Designing an antibody against a heavy-metal-associated domain-containing protein

Our target is a heavy-metal-associated domain-containing protein from Erysipelotrichaceae, possibly just one domain of it: MKKILQLRGMMCSCCEVRVANCLRNVPGVSDAGADFHTNQAWIMCIPETSEADLKEAVRQAGYELISIKDPVFH

Here is the starting antibody Fv, with its heavy and light chains each numbered sequentially: VH: EVQLVQSGAEVKKPGESLKISCRGSGYILKDLLIGWVRQMPGKGLEWMGIINLNKGKTRYSPSFQGQVTISADKSINTAYLQWSSLKASDTAMYYCARIDFYYIDLSFVLLYWGQGTLVTVSS VL: DIQMTQSPSSLSASVGDRVTITCRASQSIGNFLNWYQQKPGKTPKLLIYAASRLQSGVPSRFSGSGSGTDFTLTISSLQPEDFATYYCQQDFQPSEMSFGQGTKVEIK

Structure prediction before any mutation:
Amino acid sequence: MKKILQLRGMMCSCCEVRVANCLRNVPGVSDAGADFHTNQAWIMCIPETSEADLKEAVRQAGYELISIKDPVFH
Amino acid sequence: EVQLVQSGAEVKKPGESLKISCRGSGYILKDLLIGWVRQMPGKGLEWMGIINLNKGKTRYSPSFQGQVTISADKSINTAYLQWSSLKASDTAMYYCARIDFYYIDLSFVLLYWGQGTLVTVSS
Amino acid sequence: DIQMTQSPSSLSASVGDRVTITCRASQSIGNFLNWYQQKPGKTPKLLIYAASRLQSGVPSRFSGSGSGTDFTLTISSLQPEDFATYYCQQDFQPSEMSFGQGTKVEIK
Repeated sequence: MKKILQLRGMMCSCCEVRVANCLRNVPGVSDAGADFHTNQAWIMCIPETSEADLKEAVRQAGYELISIKDPVFH
Repeated sequence: EVQLVQSGAEVKKPGESLKISCRGSGYILKDLLIGWVRQMPGKGLEWMGIINLNKGKTRYSPSFQGQVTISADKSINTAYLQWSSLKASDTAMYYCARIDFYYIDLSFVLLYWGQGTLVTVSS
Repeated sequence: DIQMTQSPSSLSASVGDRVTITCRASQSIGNFLNWYQQKPGKTPKLLIYAASRLQSGVPSRFSGSGSGTDFTLTISSLQPEDFATYYCQQDFQPSEMSFGQGTKVEIK
């Protein structure tokens, strides 16, 4: 399943690399990416993926997790 | 070769405005980050703030928020630091530095520094 | 903001001495800590990044250790060219970096 993470603190594409790398190491996450223009990340994960683990991973990358949402379709 | 060339030394009086520059040359990454660092006479290095040169996005150290303005002219790969009203306590060496990223370690490092701009503010 | 506190503020040492400088962060920063050397009238030079990784061209007598809040720079055998001021700097928050106040290493 896919989830959208609203973050705070990214300023550049190098910040995206930190965020994605840390999120990919969370148990249950198979893929991740980020966009510093919107300060959002996306993850591909299993339903059992811990939100606390996601929050801690983002914090350890030097950023802040604000909220988690399902993707909006166009 | 990456080089950062800063504008020359300045001698100013309190209350005057000032804008100093930092021009980059050599290979330019698509997300060029420039930081500004103050060093008061005989003192340590102080982080002032950062700009993404291509996007104009800035962040200031809390100690410098509202005290200076960081800006850029992307067309000439130049970052600026400016004061609207200088104080004697602004007397310092001001460095710009390019922030580089090491992809394996995910580290942001200050590898390339400008030569510094000495600003002297006295009556 | 993340405050970086170095200890000692200065030290006197002789050539050949083992020198240890510490840096403490006000919150956990993982291994996102860099060390710089600055000689009088010169720009700072990167020595160590990611707490323990030696920058290319830096002599192997320099080493770094630590993670979280407590970090150490060690010079195993001090050389004449090592008399300088050393700064730690966190890149944990790359938009709000900060330096320690510096440690001056002087000839005894």

The structures and binding effects we discuss may be plausible, but all are computed rather than measured.

Consider heavy L106F with heavy F108W, a pair predicted to bind far worse than our reference, the best design so far, which for now is the start. Both positions lie in CDR-H3. Heavy L106 rests against the target's R18 and N21, and heavy F108 against its C12, C14, C15 and R18. The mutant yields no reliable pose. Both swaps add bulk, so crowding is a possible cause, though we cannot say which is responsible.

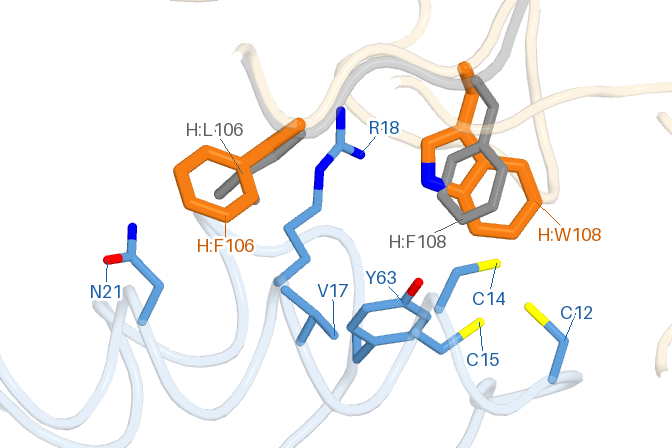
Heavy L106F and F108W near target C12, C14, C15, R18 and N21, with old side chains gray, new ones orange and target residues blue. Each close-up shows one of several predicted models, with close polar atoms joined by dashes; the description keeps to bonds found in a majority of the models.

Next come heavy L106Q and light F92L, together predicted to enhance affinity. The glutamine keeps the leucine's contacts, including a backbone hydrogen bond to the target's R18, and its amide adds a hydrogen bond to N21. In CDR-L3, light L92 also keeps its backbone bond to R18, while moving from the target's Q60 and G62 to A61 and G62. Either the polar pairing or the smaller side chain could account for the gain. This mutant becomes the reference.

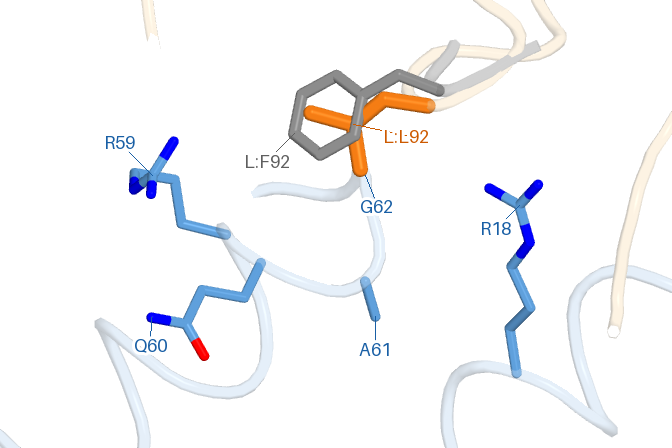
Light F92L beside target R18, Q60, A61 and G62.

Let's talk about heavy K57I. It helps predicted binding. This CDR-H2 lysine touches the target's M11 and hydrogen-bonds to the backbone of M10. Isoleucine gives up that bond but lies against both M11 and F36. Meanwhile, heavy I50 gains contact with M11 and light S95 loses it. A methionine and a phenylalanine make a greasy surface, which probably suits an uncharged, hydrophobic neighbor better. We carry this swap forward.

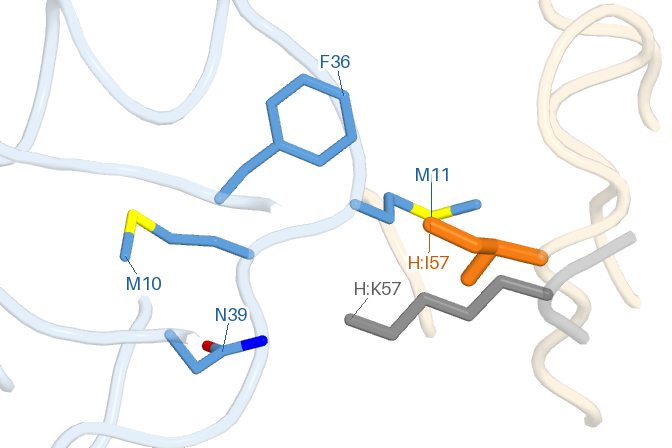
Heavy K57I with target M10, M11 and F36.

So, light P94V plus light E96D versus the reference: the mutant is predicted to bind tighter. In CDR-L3, the proline touches the target's Y63, whereas the valine meets M11, adding to the nonpolar surroundings of that methionine. Neither acid at light 96 makes a lasting target contact. The valine is the easier explanation, but the shorter acid could act through loop shape. Both join the reference.

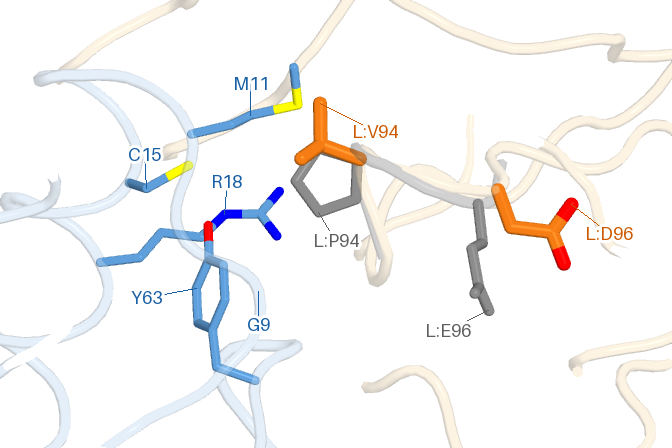
Light P94V and E96D near target M11 and Y63.

With heavy K55E and light N31R, the binder is expected to bind about as tightly. In CDR-H2, glutamate keeps the lysine's contact with the target's F36 and adds a hydrogen bond to H37, while heavy D31 settles against S13. Light 31, in CDR-L1, has no stable contact either way. An extra hydrogen bond need not pay, perhaps because water serves these groups just as well. The reference stays.

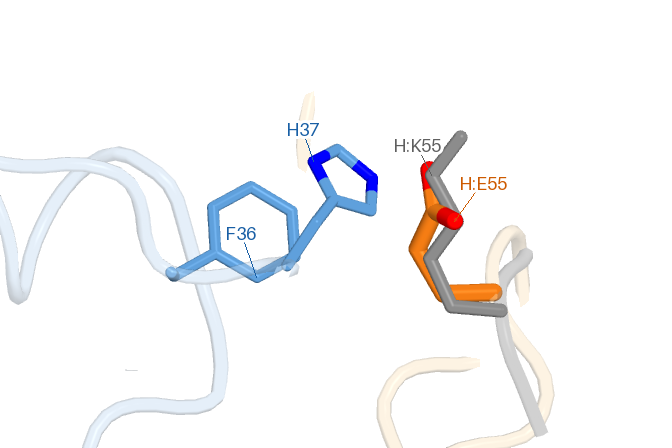
Heavy K55E beside target F36 and H37.

Now consider heavy I50Y with light L92K, which the prediction says greatly worsen binding. In the reference, heavy I50 in CDR-H2 touches the target's M11, and light L92 sits by R18, A61 and G62. No dependable pose emerges for the mutant. The tyrosine might crowd M11, or the lysine might be repelled by R18, but these are guesses. We keep neither.

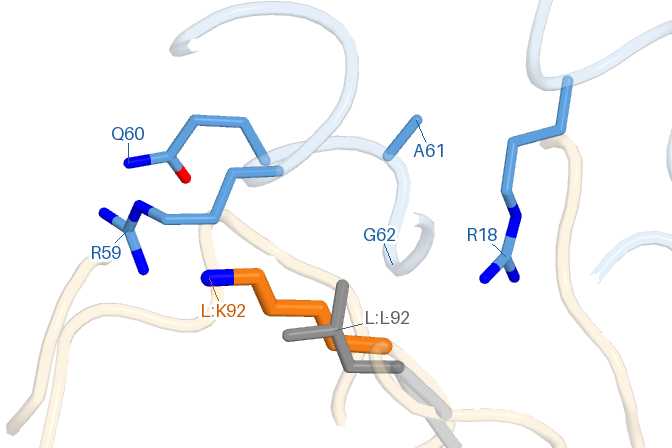
Light L92K near target R18, A61 and G62.

For heavy D31F with light F32Y, the prediction is reduced affinity. Heavy D31, in CDR-H1, touches the target's C12 and hydrogen-bonds to both the side chain and backbone of S13. Phenylalanine cannot make those bonds and finds no lasting contact. Light 32, in CDR-L1, stays against R18 with either ring. Elsewhere, heavy Q106 gains the target's V17, but heavy F101 loses R18 and light L92 loses A61. The missing S13 bonds are the likeliest cost, and the reference stands.

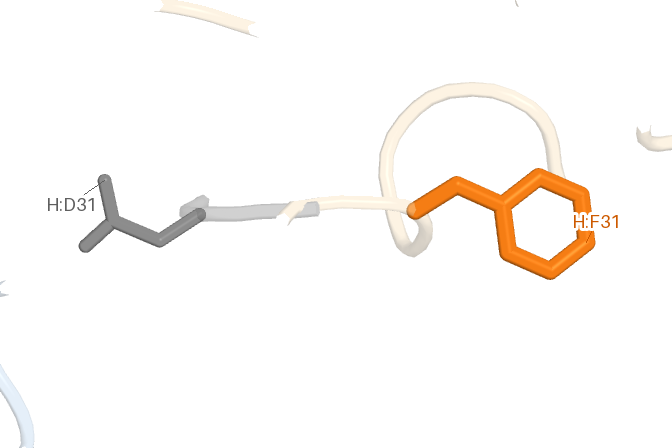
Heavy D31F, with the old binder laid onto the new pose and no target residue close enough to draw.

Let's look at heavy D31Y with light S28Y. Together they hurt predicted binding. Tyrosine at heavy 31 only grazes the target's S13, so its hydroxyl does not replace the aspartate's bonds. In CDR-L1, light 28 goes from brushing the target's R59 to resting against Q60. That new contact apparently cannot offset the loss, and we set the pair aside.

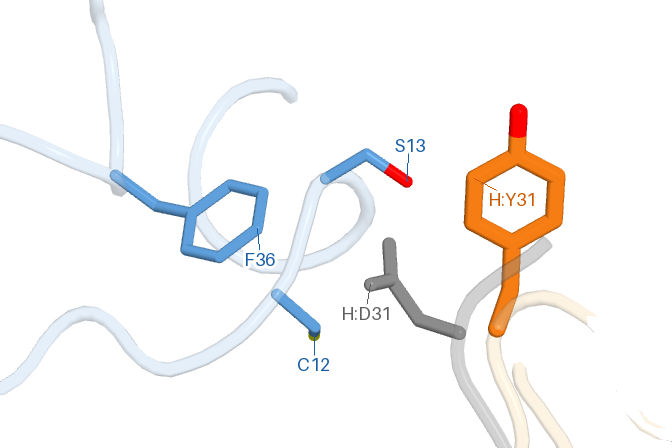
Heavy D31Y near target C12, S13 and F36.

So, heavy I57Y against the reference: they are predicted to bind about the same. Isoleucine reaches the target's M11 and F36, while tyrosine reaches only F36, and heavy I50 loses M11 too. Perhaps contact between two aromatic rings makes up the difference. With nothing gained, isoleucine stays.

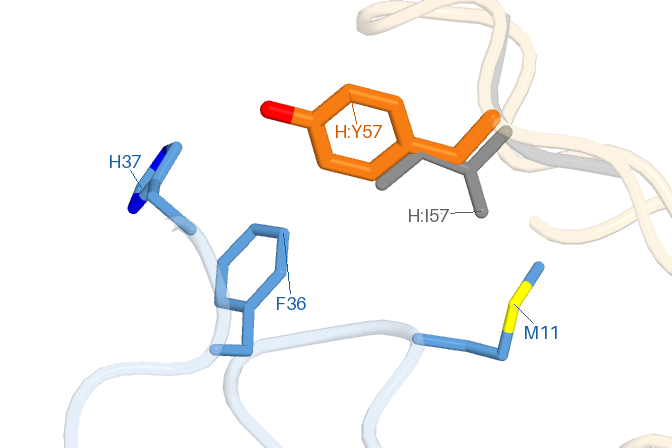
Heavy I57Y with target M11, F36 and H37.

With heavy F108R and light F32Y, the binder is expected to bind less tightly. Arginine at heavy 108 keeps the target's C14 and R18 and hydrogen-bonds to Y63, but it loses C12 and puts a positive charge close to R18. Light Y32 touches R18 as the phenylalanine does. Repulsion is a sensible reading, although light F32Y has now appeared in two weaker mutants and may share the blame. Neither swap is kept.

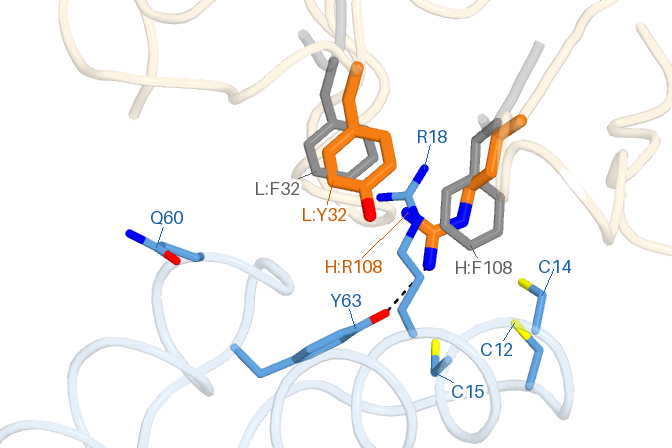
Heavy F108R and light F32Y around target C12, C14, R18 and Y63.

Consider heavy F101Y with light Q27E, a combination that sharply worsens predicted binding. Heavy F101, in CDR-H3, spans the target's helical residues C14, V17 and R18. Tyrosine keeps only C14, and heavy Y103 also loses V17. In CDR-L1, light 27 turns a faint contact with the target's R59 into a salt bridge. The added hydroxyl may unseat CDR-H3 from the helix, at a cost the salt bridge does not repay. The reference is unchanged.

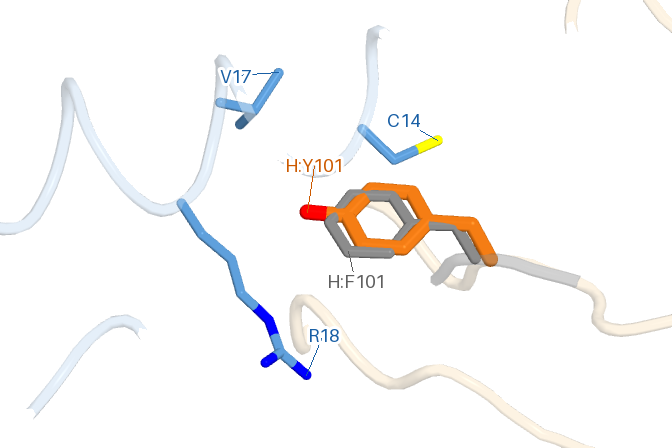
Heavy F101Y beside target C14, V17 and R18.

The verdict on heavy K55I is roughly neutral for predicted affinity. Isoleucine touches the target's F36 just as lysine does, while heavy I57 loses its own contact there. Lysine, glutamate and isoleucine have now fared alike at heavy 55, suggesting that it asks little of its side chain. We keep the lysine.

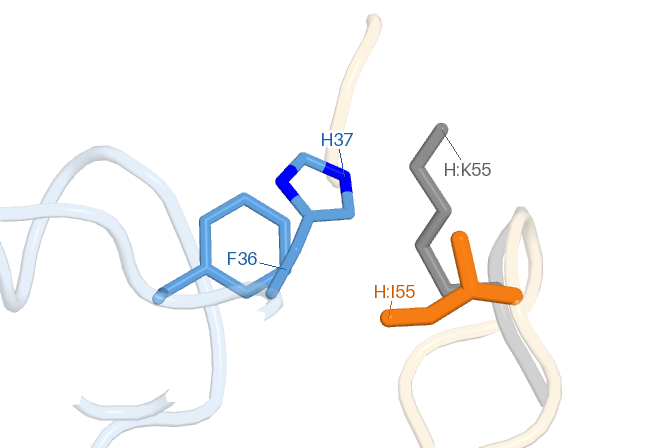
Heavy K55I beside target F36 and H37.

Let's turn to heavy I99D with light L92F. They badly hurt predicted binding. Light F92 returns to its original contacts with the target's R18, Q60 and G62. Heavy 99, in CDR-H3, has no stable target contact before or after, yet heavy F101 loses V17 and R18, and heavy Y103 loses V17. The starting design holds those contacts with light F92 present, so we might suspect that the new charge disturbs CDR-H3 from within. Both swaps are dropped.

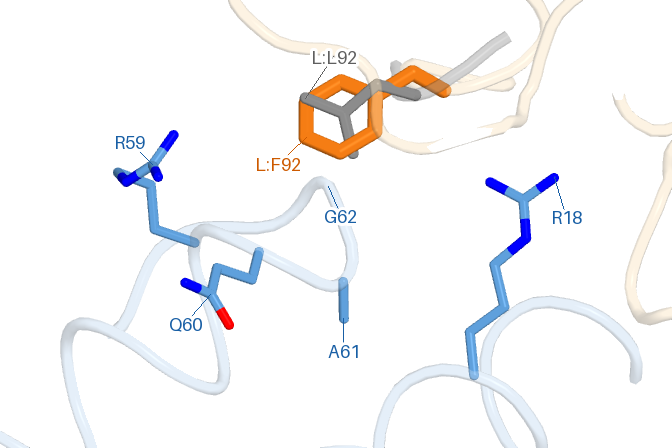
Light L92F near target R18, Q60, A61 and G62.

So, heavy L33K versus the reference: the mutant is predicted to bind far more weakly. This CDR-H1 position touches the target's C12 with either side chain. The losses appear elsewhere, as heavy F101 leaves V17 and R18, and light L92 leaves A61. Since this swap comes alone, we can assign it the effect. Plausibly, a charge beside C12 is hard to bury and shifts the whole fit. Leucine stays.

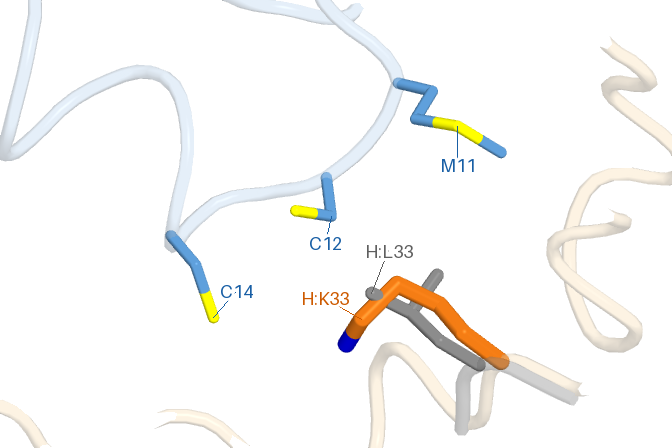
Heavy L33K among target M11, C12 and C14.

With heavy I57L, the binder is expected to bind about as tightly. Leucine keeps the target's M11 and lets go of F36. Isoleucine, tyrosine and leucine all fare similarly here, so the earlier gain probably reflects replacing lysine with something hydrophobic more than any exact shape. The reference holds.

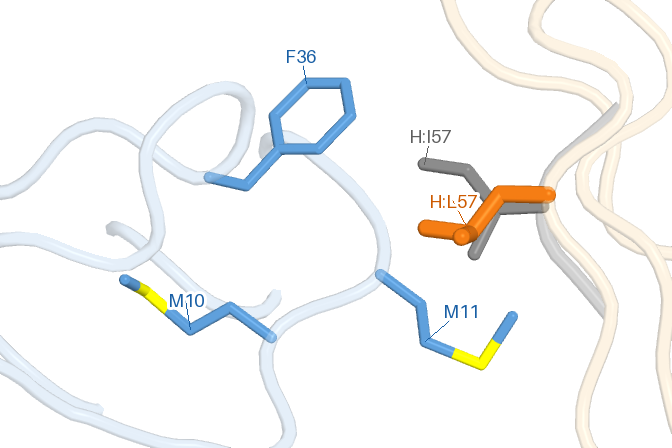
Heavy I57L with target M10, M11 and F36.

Consider heavy D31I with heavy N52T, which together worsen predicted binding. Isoleucine loses the aspartate's hold on the target's C12 and S13. In CDR-H2, threonine touches the target's M11 but lacks the asparagine's hydrogen bond to its backbone, and heavy K55 loses F36. Every mutant that replaces heavy D31 has fared worse, though always alongside a second swap. We keep the original residues.

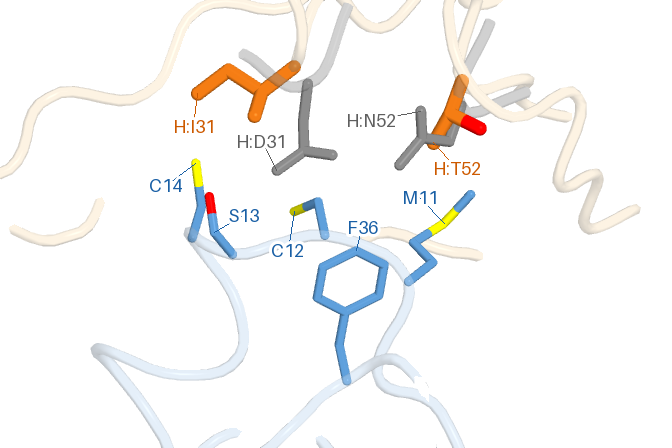
Heavy D31I and N52T near target M11, C12, S13 and F36.

For heavy N52L with heavy I57L, the prediction is little change in affinity. Heavy 52 trades its hydrogen bond to the target's M11 backbone for contact with F36, the residue that heavy L57 no longer reaches. Heavy D31 loses its touch on C12. So the asparagine's bond seems replaceable, which points further toward heavy D31I as the trouble in the previous mutant. The reference stays.

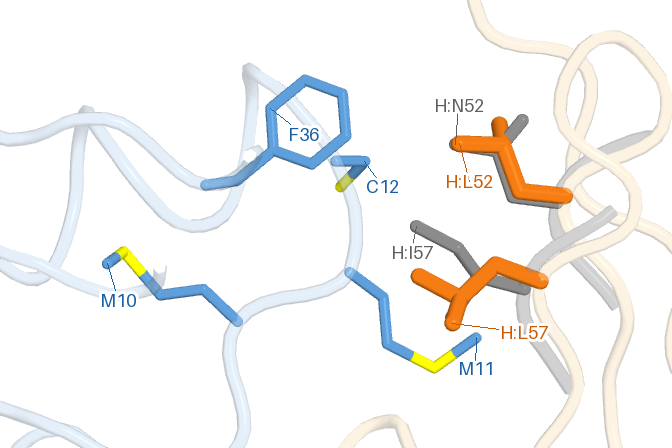
Heavy N52L and I57L around target M10, M11, C12 and F36.

That leaves our best design, carrying heavy K57I and L106Q with light F92L, P94V and E96D. Its interface is modelled with confidence, and it is predicted to bind far better than the start.

Here is its sequence: VH: EVQLVQSGAEVKKPGESLKISCRGSGYILKDLLIGWVRQMPGKGLEWMGIINLNKGITRYSPSFQGQVTISADKSINTAYLQWSSLKASDTAMYYCARIDFYYIDQSFVLLYWGQGTLVTVSS VL: DIQMTQSPSSLSASVGDRVTITCRASQSIGNFLNWYQQKPGKTPKLLIYAASRLQSGVPSRFSGSGSGTDFTLTISSLQPEDFATYYCQQDLQVSDMSFGQGTKVEIK

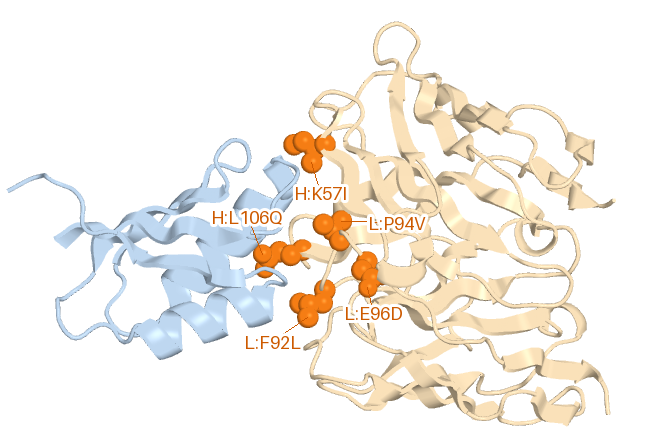
The whole final complex, with the target pale blue, the binder pale orange and side chains that differ from the start as orange spheres.

What, then, does this target want? Around its M11 and F36, the predictions favor hydrophobic side chains. Heavy 57 is the clearest case, with heavy I50 and light V94 also meeting M11, while heavy 55 is permissive. Beside the target's C12 and S13, they favor leucine at heavy 33 and a hydrogen-bonding aspartate at heavy 31.

Along the target's helix, the favored design lays heavy F101, Y103 and F108 over C14, V17 and R18, and offers N21 the amide of heavy Q106. The target's R18 is a hub, with a salt bridge to light D91, the ring of light F32 alongside, and backbone hydrogen bonds from heavy Q106 and light D91 and L92.

The predictions argue against lysine at heavy 33. More tentatively, since those swaps come in pairs, they disfavor positive charge near the target's R18, an acid at heavy 99, hydrophobic replacements for heavy D31, and larger side chains at heavy 50, 101, 106 and 108. Above all, they favor keeping CDR-H3 seated on the helix, a fit that new contacts at the edge do not seem able to replace.